User: How can a nanobody grip a surface crowded with acidic and basic side chains that water already solvates well? The target is a bacterial cupin domain-containing protein, and both chains are numbered sequentially, without an antibody scheme.

Target: MTYTPHEGPPETELQQTETGKRAAGPGWFVVNAREAPWERLEGGGQATLLEPKQHRFEQLGVNVHVLSPGEPSTKYHGESAQEGFLVISGECTLLVEGAERTLRAWDFFHCPAWTHHAIVGAGDGPCAIVMIGHRPDEEIDYPADPAAASYGAAADPPTNSGREAYADWPESAEVAYQEGWLPQVNRG

Starting nanobody: QVQLVESGGGVVQAGGSLRLSCAASGSTGNIKEMAWYRQAPGNVRRLVAAISVKDGATNYEDSVRGRFTISRDNAENTVSLQMNSLKPEDTAIYYCNVEYYHPAFNIYVGSWGQGTQVTVSS

Structure prediction before any mutation:
């Protein structure tokens, strides 16, 4: 019947920082992950900083994570939000509800709400993973898990608080992209 | 990252008052909760009071309820702890803490201040 147009947001500017290019506002933007800032969480690998400092993505969180062998991306947990994980390169171990699975490039893990999981880098080099989460994601459970504990990736004691769950991990630091984290894009 | 700077500690007589303040800087748009913890000599660090950024809901340790008031200044990303009717048992290092969403890792983590000493003499 009648078309109802919606106005789209404006493009936001990318600002060069010491560690990479970061969006300045809430509008749309394009940034190459190799040129974005990254955050290194010792014990948890490194991940892209795609969101502007003052404008969290409202509906989907999306980041690229890179894990060295043995590095967990998070503590073992489940949350109220659905997540999805797509492996881009390398290998990782998925710990999920008492099971263990090896994931490789182009494997996809569908993670419904309250599925308890942790992902740990494996193989002989970095594992790159796109991690996607629905928002809001305000409820979380950090149960005990012996397999995750062997990687330093389980809360002890169990908790619903990230503050408590990650108290034994050191502070994260913003870093620039390091060559070798992501697969080569140019073969020339 | 969120950086925290505490102020307002000191020495006070029992029955007196102190006001602690903590300013947050850095990626403050992702703060979920601001809190004060304390650690007495030989003890573990324990929650004193917390305030939710979203709705202002507060939570207090039983021993300070009615004597301490936590408050937050929205514009300044500052949390304060008004401590009245102080007792020698309140002597401790007081730490500011925030729980914030870390967008790189899609997790909630804490960040701690360096602490400020409160000493209550009898």
């Amino acid at each position: 019947m009648t078309y109802t147009p919606h106005e789209g947001p404006p493009e936001t500017e990318l600002q060069q920082t010491e560690t990479g290019k970061r969006a300045a506002g809430p509008g749309w933007f394009v940034v190459n992950a190799r040129e974005a800032p990254w955050e290194r969480l010792e014990g948890g690998g490194q991940a892209t900083l795609l969101e502007p400092k003052q404008h969290r993505f409202e509906q989907l969180g999306v980041n690229v994570h890179v894990l060295s062998p043995g590095e967990p991306s998070t503590k073992y947990h489940g949350e109220s939000a659905q997540e999805g994980f797509l492996v881009i390169s390398g290998e990782c171990t998925l710990l999920v509800e008492g099971a263990e699975r090896t994931l490789r490039a182009w494997d996809f893990f569908h993670c419904p709400a309250w599925t308890h999981h942790a992902i740990v880098g494996a193989g002989d080099g970095p594992c790159a993973i796109v991690m996607i989460g629905h928002r809001p994601d305000e409820e979380i459970d950090y149960p005990a898990d012996p397999a995750a504990a062997s990687y330093g990736a389980a809360a002890d004691p169990p908790t619903n608080s990230g503050r408590e769950a990650y108290a034994d991990w050191p502070e994260s630091a913003e870093v620039a992209y390091q060559e070798g984290w992501l697969p080569q894009v140019n073969r020339g | 990252q969120v950086q925290l700077v505490e102020s307002g500690g000191g020495v006070v007589q029992a029955g007196g008052s102190l006001r602690l303040s903590c300013a947050a800087s850095g990626s403050t748009g992702n703060i979920k909760e601001m809190a004060w913890y304390r650690q007495a000599p030989g003890n573990v660090r324990r929650l004193v009071a917390a305030i939710s950024v979203k709705d202002g809901a507060t939570n207090y340790e039983d021993s300070v309820r009615g004597r301490f008031t936590i408050s937050r200044d929205n514009a300044e990303n500052t949390v304060s702890l008004q401590m009245n009717s102080l007792k020698p048992e309140d002597t401790a290092i007081y730490y500011c803490n925030v729980e914030y969403y870390h967008p790189a890792f899609n997790i909630y983590v804490g960040s701690w201040g360096q602490g400020t000493q409160v000493t209550v003499s009898s």

Advisor: It has to replace that water with well-placed polar partners and close packing. All structures and binding outcomes here are computed, not measured. At the start, the binder's CDR3 lies across target Glu39, Ala47, Glu51 and Asn63, while binder Glu33 forms a salt bridge with target Arg163.

User: What does Asn30Leu do in CDR1?

Advisor: It is predicted to be advantageous and becomes the running best. Asn30 only grazes target Lys53 and Arg56, whereas leucine packs against target Gln54 and His55. Binder Gly26 and Thr28 also gain backbone hydrogen bonds to Gln54, so leucine may settle CDR1 against this loop.

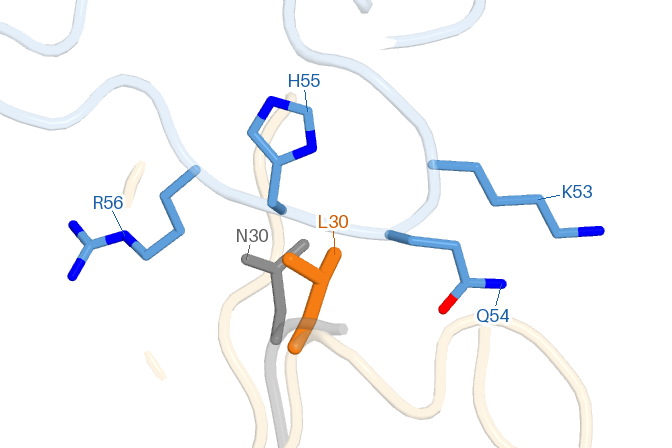
Asn30Leu near target Gln54 and His55, with the old side chain gray, the new one orange and target residues blue. Dashes in these pictures mark polar contacts in a single prediction; a bond that most other predictions lack is treated as absent in the text.

User: What about Tyr101Leu with Phe105Ser in CDR3?

Advisor: This variant is a far poorer predicted binder, with no reliable placement on the target. In the running best, Tyr101 hydrogen-bonds to target Glu51 and Arg135, and Phe105 rests on target Glu39, Leu41, Gln46, Ala47 and His65. Losing either ring could be responsible.

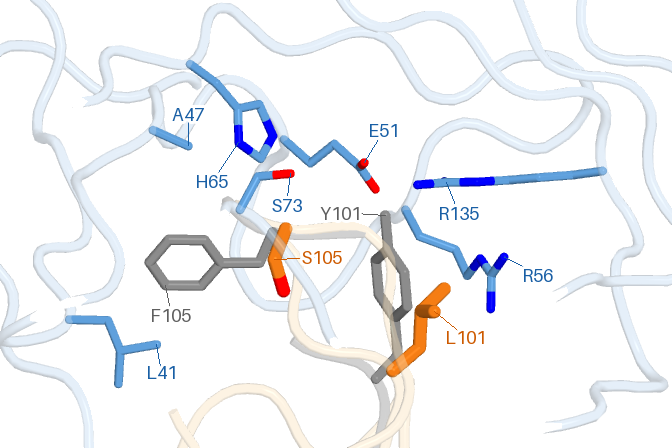
Tyr101Leu and Phe105Ser with target Leu41, Ala47, Glu51, Arg56 and Arg135.

User: And Ala104Gln?

Advisor: It is predicted to be severely damaging, leaving the binding mode uncertain. Alanine's methyl fits against target Glu39, Ala47 and Leu49, where there is probably no room for a long polar side chain.

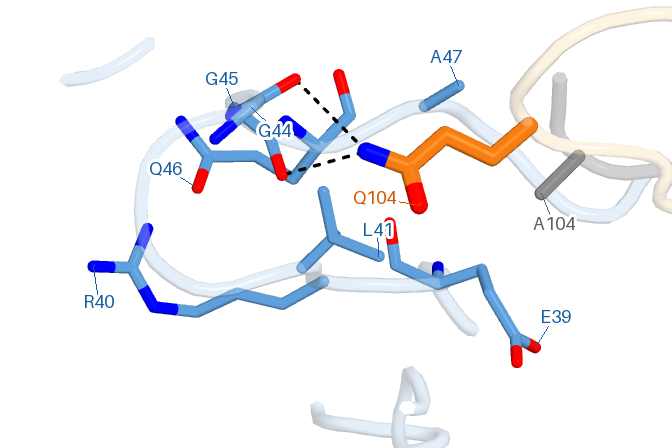
Ala104Gln with target Glu39, Leu41 and Ala47.

User: How does Val98Trp fare?

Advisor: It gives a poorer predicted binder. Valine just brushes target Arg163, and tryptophan finds no lasting contact. CDR1 loses backbone hydrogen bonds to target Gln54, suggesting that the bulk disturbs the binder's own loops.

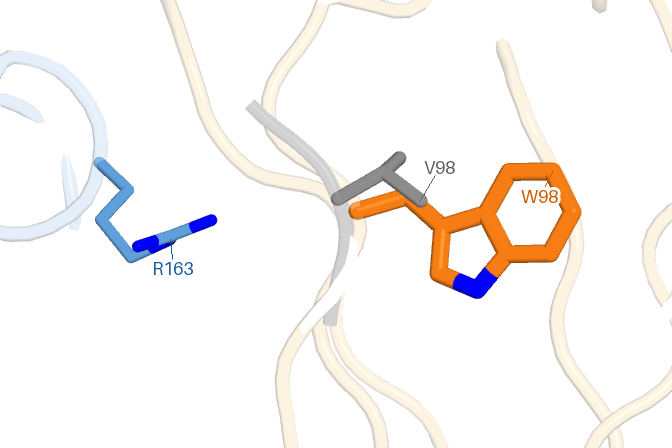
Val98Trp with target Arg163.

User: What follows from Tyr101Ser with Gly110Asp?

Advisor: The pair is predicted to be very damaging, and no dependable complex emerges. Serine is too short to reproduce tyrosine's packing on target Glu51 and Arg56, while aspartate adds charge where glycine skims target Arg163. Their effects cannot be separated here.

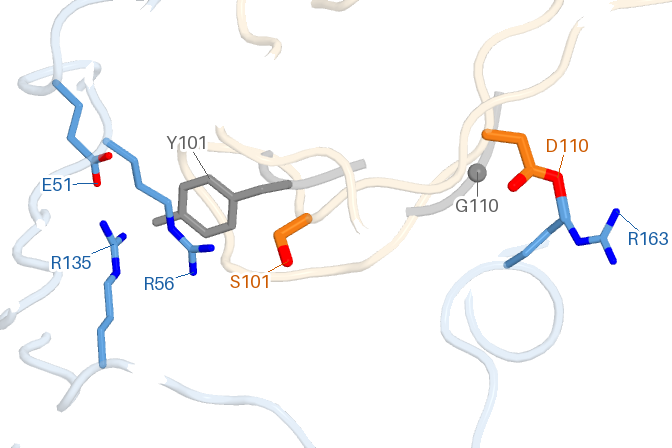
Tyr101Ser and Gly110Asp with target Glu51, Arg56, Arg135 and Arg163.

User: What about His102Asn with Pro103Leu?

Advisor: This is a better predicted binder, and both substitutions join Leu30 in the running best. Histidine packs on target Glu39 and hydrogen-bonds to target Ser172; asparagine instead donates a hydrogen bond to Glu39. Leucine keeps proline's contacts with target Glu51 and Asn63, trading target Leu49 for Arg56. Either substitution could supply the gain.

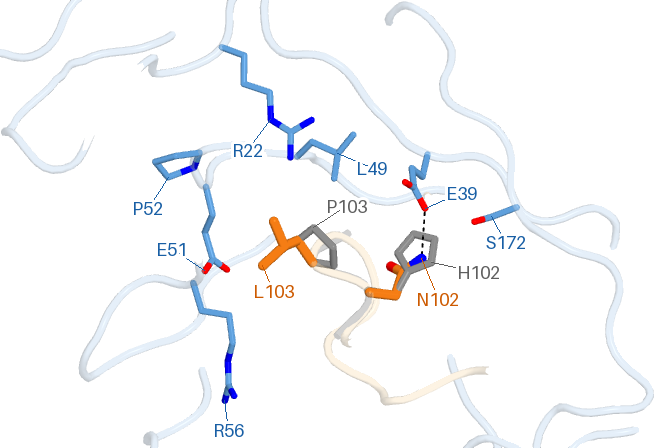
His102Asn and Pro103Leu with target Glu39, Leu49, Glu51, Arg56 and Ser172.

User: And Asn102His with Asn106Gln?

Advisor: They are predicted to be tolerated, leaving the running best unchanged. Histidine resumes its earlier contacts. Glutamine lies against target Gly61 and Asn63, giving up Asn106's hydrogen bonds to target Asn63 and Arg135. Both positions seem to allow some latitude, unless opposing effects cancel.

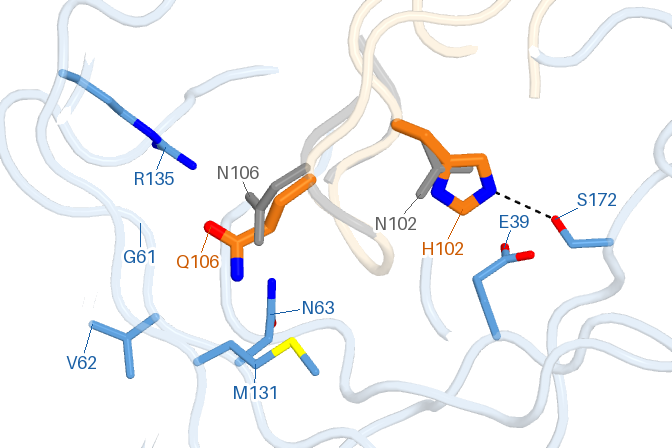
Asn102His and Asn106Gln with target Glu39, Gly61, Asn63, Arg135 and Ser172.

User: How do Asn102Asp and Gly110Tyr perform together?

Advisor: They make a much poorer predicted binder. Aspartate replaces a hydrogen bond to target Glu39 with a likely repulsion. Tyrosine adds packing on target Arg163, but binder Val109 loses contact with target Tyr166, so both substitutions may contribute.

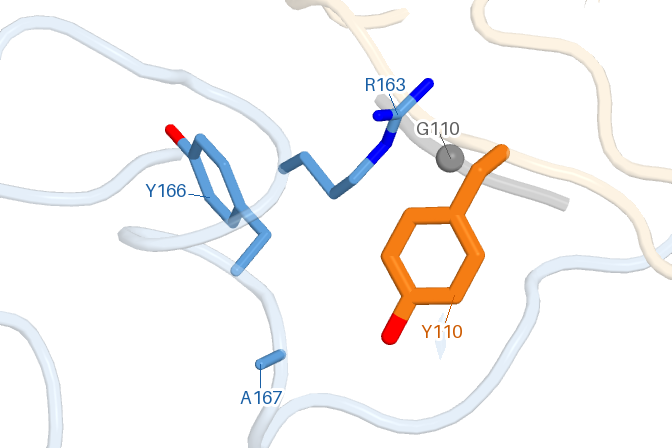
Gly110Tyr with target Arg163, Tyr166 and Ala167.

User: What does Asn102Thr do?

Advisor: It is predicted to be damaging. Threonine hardly reaches target Glu39, so asparagine's hydrogen bond disappears, and binder Leu30 loses its packing too. Polarity alone seems insufficient without the right reach.

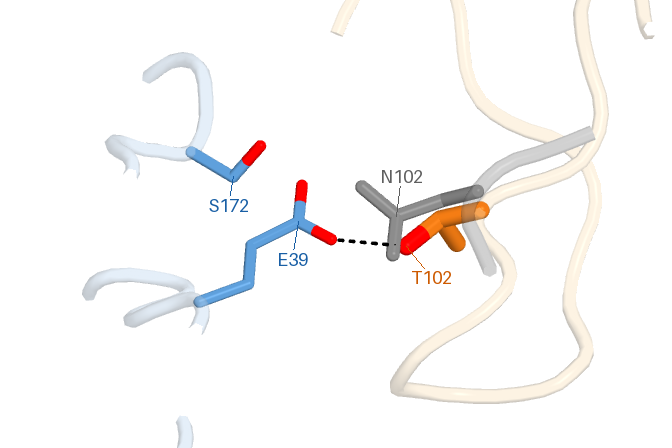
Asn102Thr with target Glu39 and Ser172.

User: And Gly29Phe in CDR1?

Advisor: The prediction is advantageous, and Phe29 enters the running best. Glycine offers a backbone hydrogen bond to target Gln54, whereas the ring spreads over target Gln54, His55 and Arg56. That broader contact plausibly outweighs binder Thr28's lost hydrogen bonds, and binder Ser111 and Trp112 gain bonds to target Glu171.

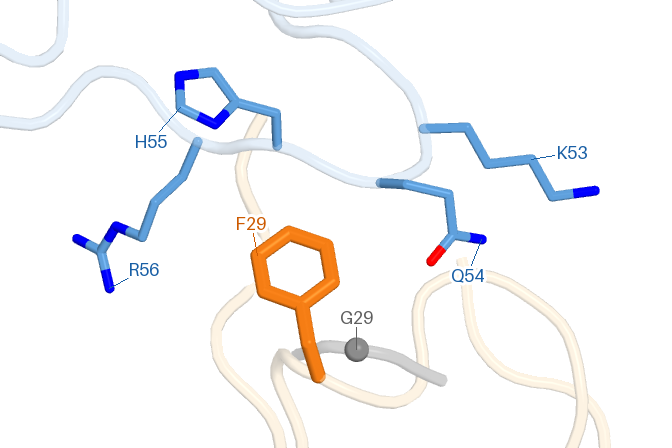
Gly29Phe with target Lys53, Gln54, His55 and Arg56.

User: What happens with Leu103Gly?

Advisor: The variant is a poorer predicted binder. Glycine makes a backbone hydrogen bond to target Asn63 but loses leucine's packing on target Glu51. Its flexibility may also loosen the loop, as binder Tyr101 shifts from target Asp137 to Arg135.

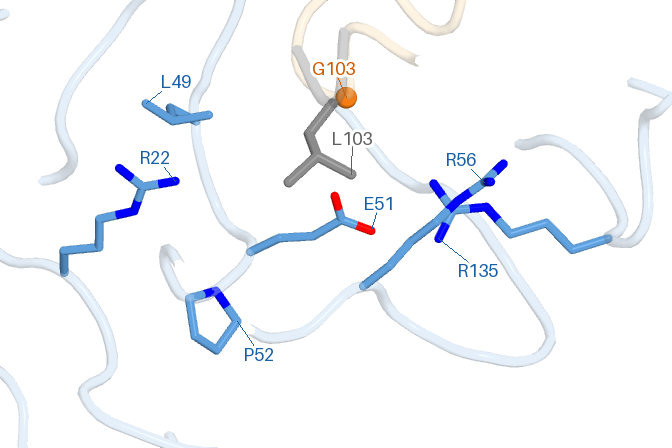
Leu103Gly with target Leu49, Glu51, Arg56 and Arg135.

User: What about Ala35Thr with Tyr101Ile?

Advisor: Together they are predicted to be highly damaging. Position 35 goes from marginal contact with target Arg163 to nothing steady. Isoleucine still touches target Arg56 but loses tyrosine's packing and hydrogen bond with target Asp137. That is the likelier cause, though threonine could contribute.

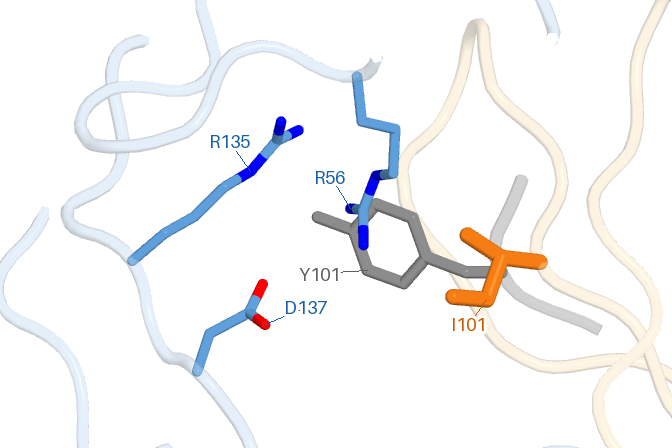
Tyr101Ile with target Arg56, Arg135 and Asp137.

User: How does Phe29Tyr compare?

Advisor: It is predicted to be neutral, so Phe29 stays. Tyrosine still packs on target Gln54 and Arg56 and adds hydrogen bonds to the backbone of target Lys53, His55 and Arg56. These may merely repay the cost of removing water from the hydroxyl.

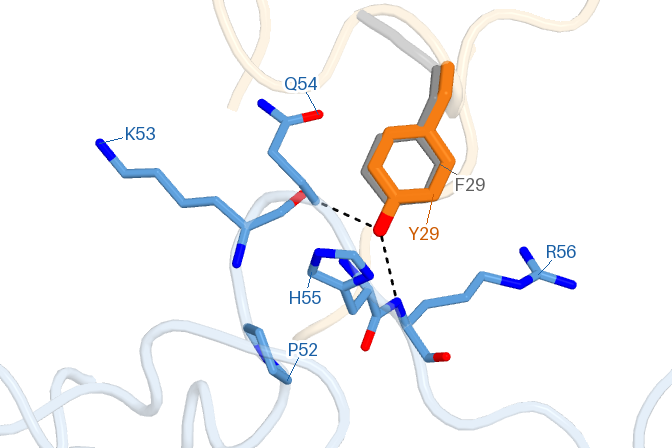
Phe29Tyr with target Lys53, Gln54, His55 and Arg56.

User: And Asn102Asp with Leu103Glu?

Advisor: This pair yields a poorer predicted binder. Aspartate forfeits asparagine's hydrogen bonds to target Glu39 and Ser172 and sits near Glu39's negative charge. Glutamate forms a salt bridge with target Arg22 but approaches target Glu51, where leucine packs in the running best. Repulsion probably outweighs the new bridge.

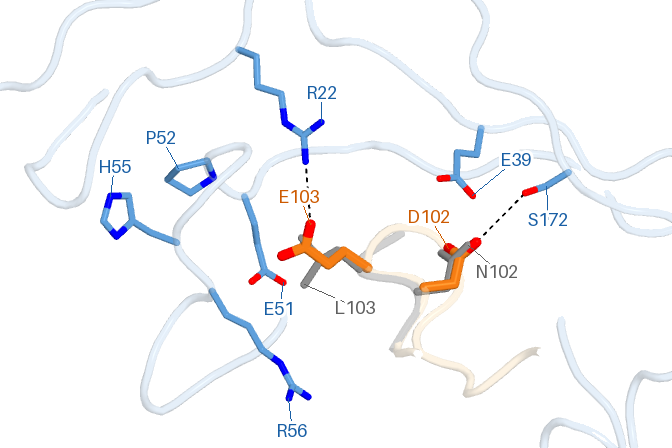
Asn102Asp and Leu103Glu with target Arg22, Glu39, Glu51 and Ser172.

User: What does Tyr101Ser do alone?

Advisor: It is predicted to be strongly damaging. Serine scarcely meets target Arg56 and loses tyrosine's packing and hydrogen bond with target Asp137. Shrinking this residue is thus enough for a large loss, consistent with every paired variant that replaces it.

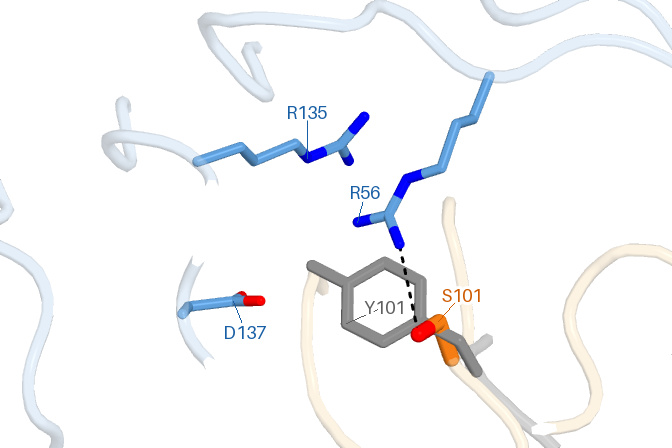
Tyr101Ser with target Arg56, Arg135 and Asp137.

User: Which design comes out best overall?

Advisor: The one carrying Gly29Phe, Asn30Leu, His102Asn and Pro103Leu. It is a far better predicted binder than the start, with a confidently modelled interface.

Final nanobody: QVQLVESGGGVVQAGGSLRLSCAASGSTFLIKEMAWYRQAPGNVRRLVAAISVKDGATNYEDSVRGRFTISRDNAENTVSLQMNSLKPEDTAIYYCNVEYYNLAFNIYVGSWGQGTQVTVSS

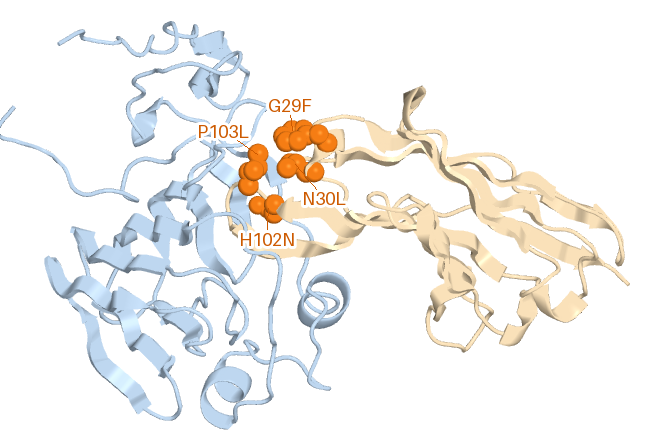
The final complex, with the target pale blue, the binder pale orange and side chains that differ from the start as orange spheres.

User: What does this target want from a binder?

Advisor: In CDR3, the predictions favor tyrosine at 101 against target Arg56 and Asp137, asparagine or histidine at 102 beside target Glu39, leucine at 103 on target Glu51, and a small alanine at 104. Phe105 covers target Leu41 and Ala47, though its contribution is not isolated.

In CDR1, they favor an aromatic ring at 29 over target Gln54 to Arg56, with leucine at 30. Binder Glu33, Asn97 and Glu99 hold target Arg163, and binder Ile107 and Val109 pack on target Tyr166, although no variant substitutes them.

They disfavor replacing Tyr101, adding bulk at 98 or 104, threonine at 102 and glycine at 103. Acids facing target Glu39 or Glu51 and larger residues at 110 also look unfavorable, on the evidence of paired substitutions only.